# Substitutions in a minibinder against a NusG-like N-terminal domain

The binder covers a surface of exposed strand edges, aromatic side chains and flanking helices on a NusG-like N-terminal domain-containing protein from Coriobacteriia.

Target sequence: MQDAFVTQKEFWFKRDGAWSLQTKPMYKEYFFVATHDAAALDRALAQLSFGCRIAGSRERAYMPMPDDAQDWYRSVLDDDGVVRNSVARIEDGVLHIEHGPLVGQEARVKKIDRHKRWCLVDVGDGGSTFRELLALDVPSKT

Starting 74-residue minibinder: MTPKEILDNPNTKIYAVHVEIGESPSQIRELFEKGFSKSPTAAVKILLKAAEESIGEDEFDSSKVLEEYYESLQ

This is the structural model for those sequences.
Amino acid sequence: MQDAFVTQKEFWFKRDGAWSLQTKPMYKEYFFVATHDAAALDRALAQLSFGCRIAGSRERAYMPMPDDAQDWYRSVLDDDGVVRNSVARIEDGVLHIEHGPLVGQEARVKKIDRHKRWCLVDVGDGGSTFRELLALDVPSKT
Amino acid sequence: MTPKEILDNPNTKIYAVHVEIGESPSQIRELFEKGFSKSPTAAVKILLKAAEESIGEDEFDSSKVLEEYYESLQ
């Protein structure tokens, strides 16, 4: 049996002037499968009566998640497969993440919206073009 | 097995799988109810539920970014 999971994230949702944290899949139409045999996975997916295929595959060349991206997911997902909210402060223009999965990952944070309570984070290393929007709370009081 | 345990396994690689939910998640659910497919994985059930509930849309299209990422690896 192949191990399949959905990566999920918390996000801040505002309704009637009140903020709440909610959880959703990171990707609407993607899940992930761990396997040692991608061709066997591809054949199994082809037996489903609805469209389901390995992303990025062409002519039996199956693209696994790159190691740097996999290491990042390992570092930020909790036991339930969720990237939870992080809490930070900004001091003299410098971001300090004090709680949550992004602690120690300040260098990956490329954009912050304090009002909407999110940040954009580079996935992987070396200036990757792969980014993810994640919950970040930067409280205003000291 | 938790997702974190799956990610730690050195004997496997991780593959992204696209599920063509599109605009009709109820159509896919109907196929399962008629027995045309085996029971969906827990993963597919999570994706179907989120689509049916229209859970919070971001201004950032994560699925498109993921698709473009995998296209760039080829």

The binder's strand, K13 to V19, makes backbone hydrogen bonds with target E29, F31, V33 and T35 on one side and R53, A55 and M65 on the other. Its first helix lies against target F5 and R74, and its second touches target F50.

All structures and outcomes here come from computation, not from measurement at the bench. Each variant is compared with the parent sequence, the best design so far, and its substitutions are kept only if it improves on that parent.

## P3G, L66M and E67I

Binder P3 rests on target F5, D80 and G81. In the fourth helix, L66 meets target Y27, Y30 and F130, while E67 grazes target Y30. Given these substitutions, the binder is predicted to bind worse. M66 and I67 add contacts, but G3 loses the proline's packing and may make the first helix less stable.

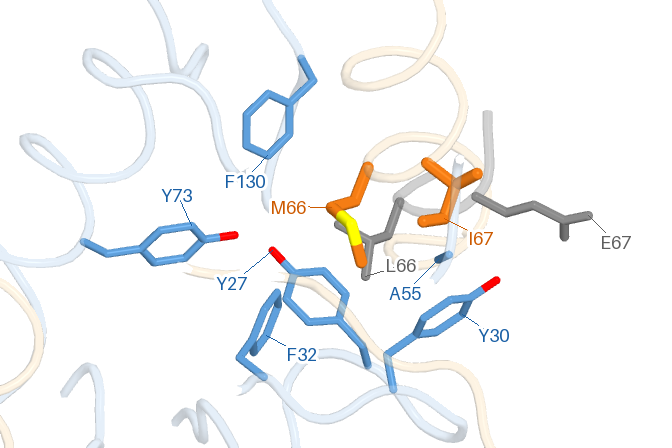
L66M and E67I near target Y27, Y30, F32 and F130, with old side chains gray, new ones orange and target residues blue. The close-ups each come from a single predicted structure, whose polar contacts are dashed; some don't hold up in repeat predictions, and the text doesn't count them.

## I14M and A43L

On the binder's strand, I14 contacts target F32, A34, M65 and Q70; in its third helix, A43 faces target F5 and F31. The pair appears detrimental to predicted binding. M14 trades target A34 for F5, and L43 touches only target V6, perhaps because leucine outgrows the alanine's space.

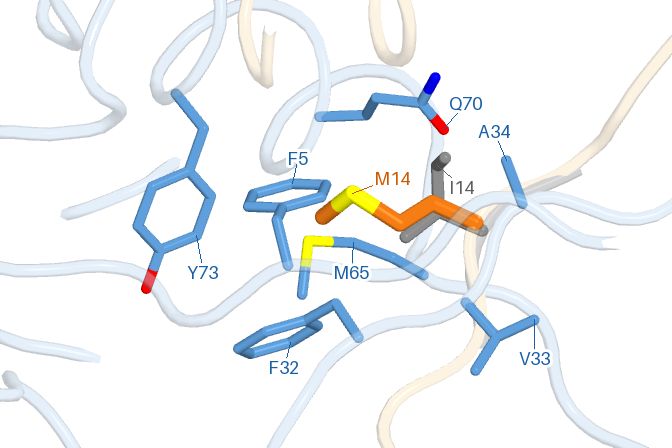
I14M among target F5, F32, A34, M65 and Q70.

## I6F, I14W and F60H

Binder I6 touches target D3 and F5, I14 meets target F32, and loop residue F60 covers target L120 and L133. This variant is predicted to bind more loosely than the parent sequence. W14 reaches target F5, Y73, R74 and L77, while binder P3 and K4 lose contacts there, suggesting that the indole crowds the first helix.

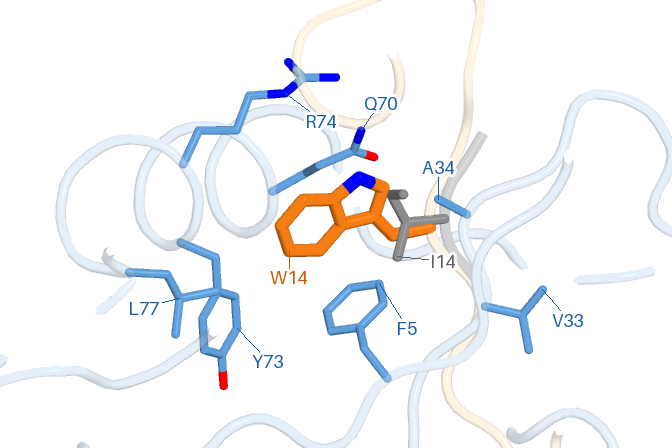
I14W beside target F5, Y73, R74 and L77.

## V19F and R29K

At the end of the binder's strand, V19 touches target F31 and F50; R29 in its second helix has no steady partner. Judged against the parent sequence, the pair confers greatly improved predicted binding, and both substitutions are carried forward.

F19 extends its packing to target E29 and Y30, and the pose shifts, bringing binder S24 onto target F50. The third helix now runs from target A4 toward A44 and Q47. The larger ring plausibly fills this aromatic patch better, although its effect cannot be separated from that of K29, which still makes no steady contact.

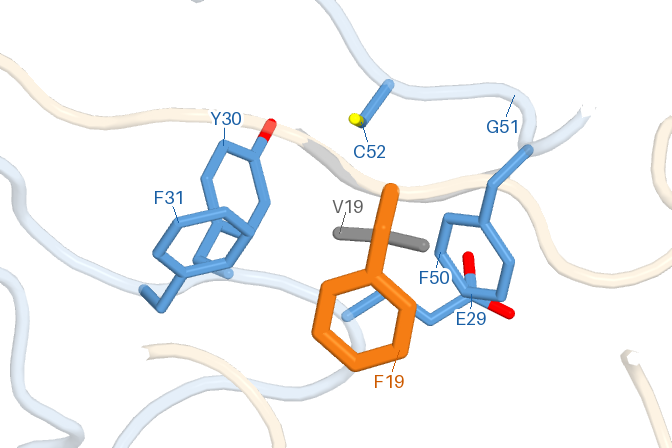
V19F among target E29, Y30, F31 and F50.

## K13S, Y15E and I21E

Binder K13 touches target P64 and forms a salt bridge with target D67. Y15 spreads across target T35, A38, I54 and Y62 through P64, while binder I21 has no steady contact. Grafting these changes onto the parent sequence greatly loosens its modelled grip. The pose shifts, S13 loses the salt bridge, E15 covers less surface, and E21 pairs with target K28 but approaches the like-charged target E29. Any of these could contribute.

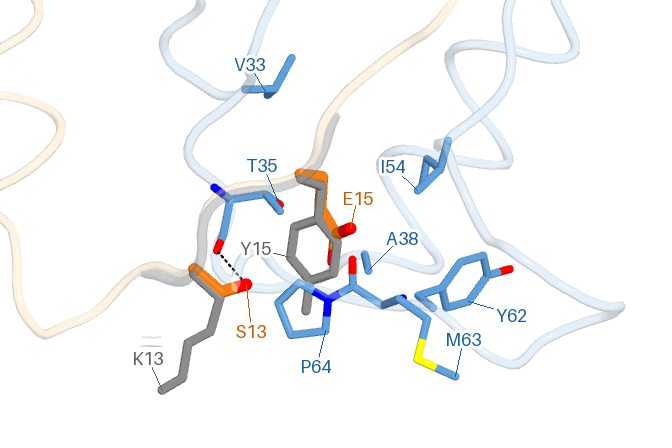
Y15E and K13S near target T35, A38, I54 and P64.

## H18I and V44R

Binder H18 hydrogen-bonds to target E29, and V44 in the third helix nestles against target A4, F5, V6 and F31. With these substitutions, the binder is expected to bind far worse. I18 keeps its backbone pairing but loses the side-chain bond, and R44 disengages as the pose shifts. A long, charged side chain probably suits that nonpolar patch poorly.

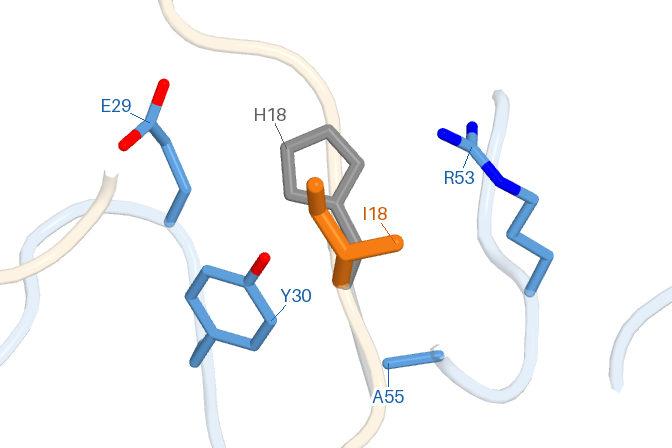
H18I beside target E29, Y30 and R53.

## V17A, F36Y and A51M

Binder V17 sits among target F31, V33, L45 and C52 through I54. Binder F36 touches target P25, and A51 faces target A44, L45 and L48. The combination appears highly detrimental to predicted binding. In a shifted pose, A17 packs only against target F31, Y36 moves to target L41 and A44, and M51 loses contact. Alanine likely leaves the hydrophobic center underfilled.

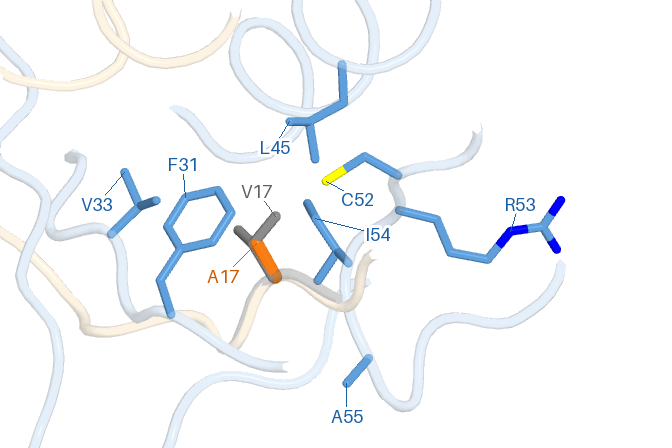
V17A among target F31, V33, L45 and I54.

## Y15I, F19H and E20S

Binder Y15 reaches target Y62 and M63, F19 contacts target F50, and E20 pairs with the backbone of target G51. The prediction is a far looser binder than the parent sequence. H19 and S20 add hydrogen bonds to the target backbone, but I15 and H19 give up those packing partners. The new polar bonds apparently cannot repay the lost burial.

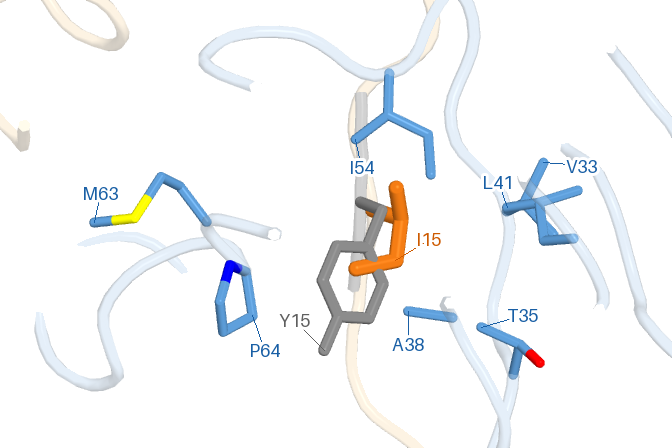
Y15I near target L41, I54, M63 and P64.

## I6R and T41W

Binder I6 lies on target D3 and F5; T41 touches target F5 and hydrogen-bonds to the backbone of target V6. Against the parent sequence, the pair confers sharply diminished predicted binding. R6 gains a salt bridge with target D3, but W41 loses contact and the pose shifts. Tryptophan may be too bulky for the threonine's site.

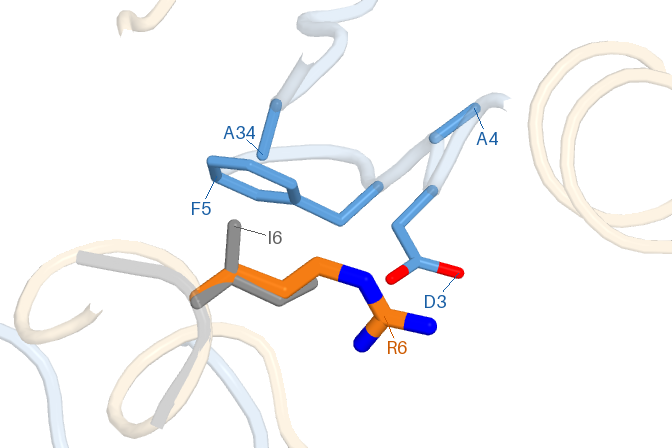
I6R beside target D3, F5 and A34.

## T2K, L7A and A50Q

Binder L7 leans on target F5 and Y73, whereas T2 and A50 only brush target D79 and L48, respectively. Introducing these substitutions greatly weakens the modelled grip. The pose shifts and Q50 finds target P25, but A7 no longer reaches target Y73, and binder D8 loses its salt bridge to target R74. Leucine probably helps seat the first helix.

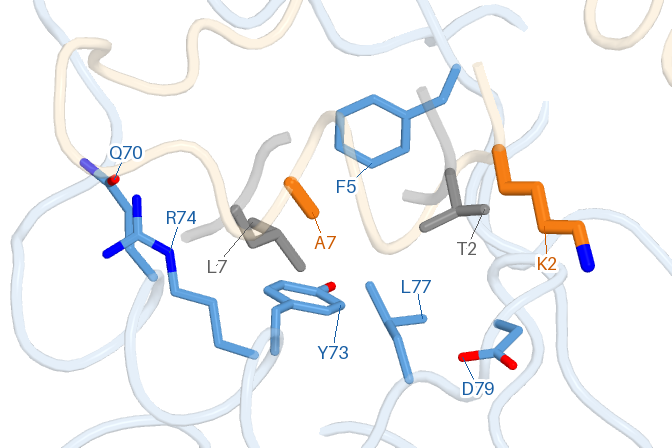
L7A and T2K near target F5, Y73, R74 and D79.

## I6E, V17P and L66F

Binder I6 adjoins target D3, V17 fills the hydrophobic center, and L66 now skims target S49 and F50. If the binder takes these changes, it is expected to bind far worse. In an altered pose, F66 finds target Y27, Y30, F32 and F130, but E6 sits near a like charge and P17 loses target C52 through I54. Repulsion and a proline-strained strand are both plausible causes.

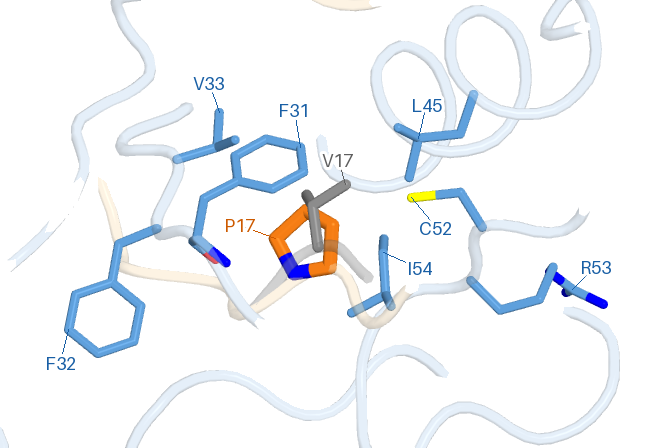
V17P among target F31, V33, L45 and C52.

## F32I and I55V

Binder F32, in the second helix, touches target F50, and loop residue I55 touches target A44. These substitutions appear strongly detrimental to computed binding. Both new residues keep those partners, although binder S62 and S63 lose hydrogen bonds to target S49. The contacts do not readily explain so large a drop.

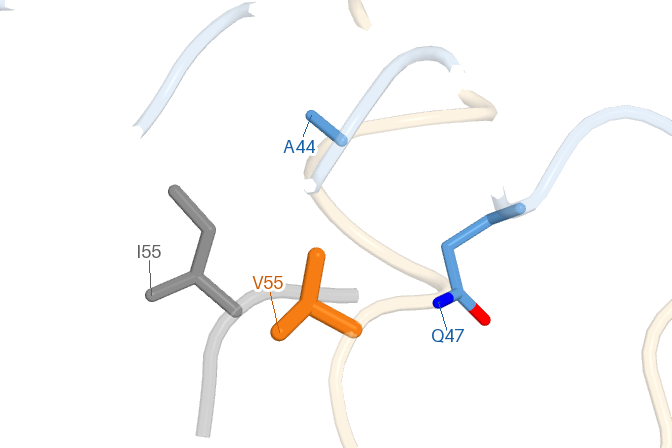
I55V beside target A44 and Q47.

## T41N, V44F and L66Q

Binder T41 and V44 hold the third helix against target F5 and V6, while L66 is peripheral. This variant is expected to bind much more loosely than the parent sequence. The pose shifts, Q66 meets target F130, and N41 and F44 lose their respective hydrogen bond and packing with target V6. This stretch seems to prefer compact side chains.

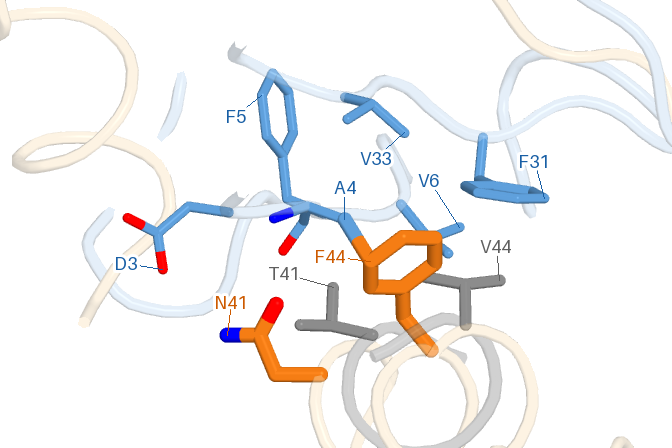
V44F and T41N near target A4, F5, V6 and F31.

## F19V, S24I and V44A

Binder F19 covers target E29 through F31 and F50, S24 bonds to the backbone of target G51, and V44 meets target A4 through V6 and F31. Judged against the parent sequence, the set confers about the same predicted binding, so the parent stays.

V19 retains target F31 and F50, I24 touches target F50, and A44 keeps only target F31. Phenylalanine at binder position 19 is thus dispensable in this combination, perhaps because new packing by binder I14, E20 and I21 compensates.

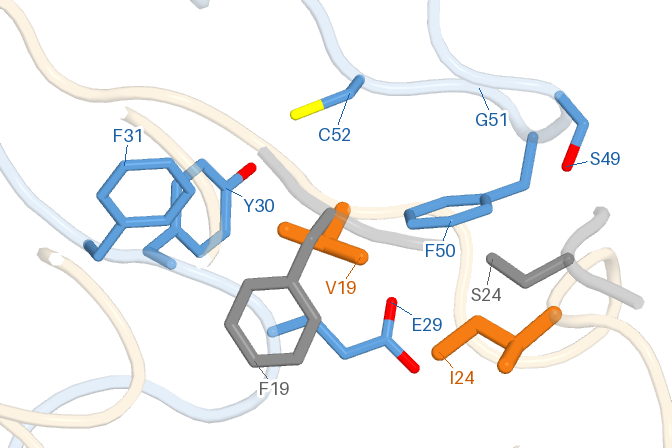
F19V and S24I near target E29, F31, F50 and G51.

## P3V, K45I and S54R

Binder P3 rests on target F5, K45 forms a salt bridge with target D3, and S54 hydrogen-bonds to target Q47. Grafting these substitutions onto the parent sequence greatly loosens its predicted grip. V3 keeps the proline's partners and adds a backbone bond to target D79, but I45 and R54 lose theirs as the pose shifts. Those polar links may position the third helix.

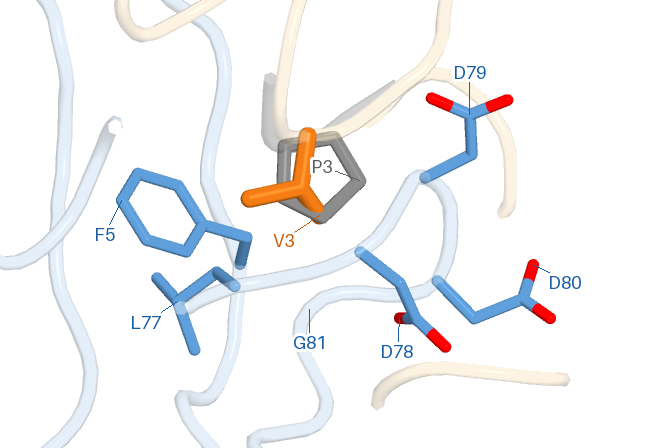
P3V beside target F5, D79, D80 and G81.

## K13L, I14M and V17S

Along the binder's strand, K13 pairs with target D67, I14 touches target F32 and A34, and V17 reaches target V33 and L45. So substituted, the binder is expected to bind far worse. The pose shifts; M14 gains target F5 and Y73, but L13 cannot form the salt bridge and S17 retains only target F31. As with alanine, a small residue at 17 probably leaves a gap.

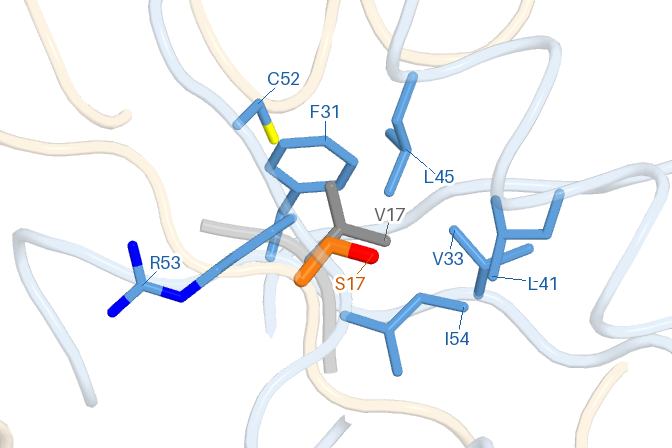
V17S among target F31, V33, L45 and I54.

## K13L, E20Y and L48V

Binder K13 contacts target P64 and D67, E20 pairs with target G51, and L48 in the third helix covers target Q2 through A4 and V33. The trio appears very damaging to predicted binding. In a shifted pose, L13 lacks the salt bridge, Y20 loses the backbone bond, and V48 has no steady partner, possibly because valine is too short.

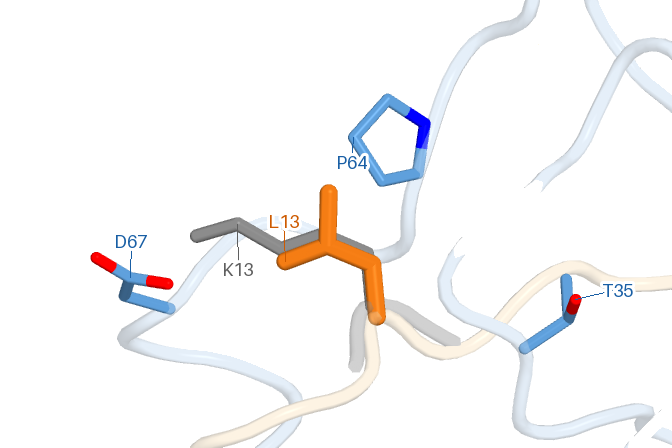
K13L near target T35, P64 and D67.

## Y15E, I21E and F36Y

Binder Y15 spans target T35, A38, I54 and Y62 through P64, I21 has no steady partner, and F36 touches target P25. This variant is predicted to bind more tightly than the parent sequence, and all three substitutions are kept.

E15 retains its backbone pairing and its packing with target A38, I54 and P64. Binder E21 stays free, Y36 remains on target P25, and E20 gains packing with target G51 and R53, though binder H18 loses its hydrogen bond to target E29. These modest changes do not clearly explain the gain. Y15E and I21E are predicted to fare far worse alongside K13S, so keeping K13, adding Y36, or both may make the difference.

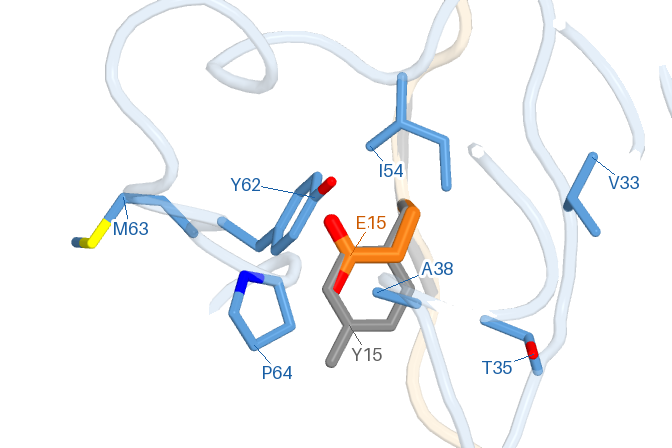
Y15E near target V33, A38, I54 and P64.

## The design with Y15E, V19F, I21E, R29K and F36Y

This is the best design overall. Its interface is confidently modelled, and it is predicted to bind far better than the start.

Final sequence: MTPKEILDNPNTKIEAVHFEEGESPSQIKELFEKGYSKSPTAAVKILLKAAEESIGEDEFDSSKVLEEYYESLQ

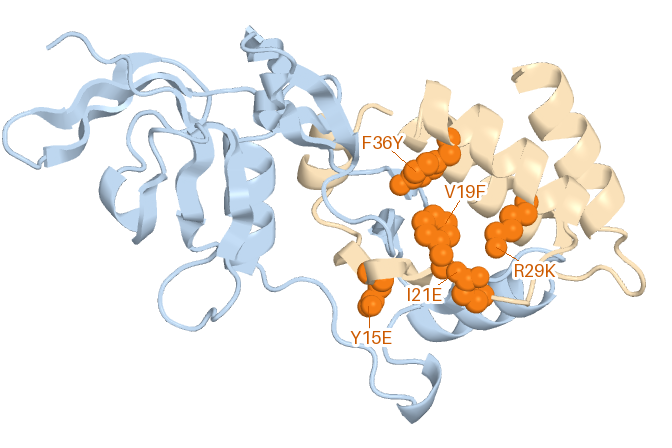
The final complex, with the target pale blue, the binder pale orange and side chains that differ from the start as orange spheres.

## What the target wants from a binder

The predictions favor a binder strand paired on both edges from positions 13 to 19, flanked by closely fitted helices. Because every variant combines substitutions, individual preferences remain inferences.

On the strand, they favor lysine at 13, isoleucine at 14, valine at 17 and a hydrophobic residue at 19 against target F31 and F50. Position 15 accepts tyrosine or, in a suitable context, glutamate. In the first helix, they favor nonpolar P3, I6 and L7 around target F5. In the third, they favor threonine at 41, a small nonpolar residue at 44 and leucine at 48, with K45 and S54 making polar links to target D3 and Q47.

They disfavor alanine, serine or proline at binder position 17, extra bulk at 14, 41 or 44, and new contacts gained at the expense of these anchors.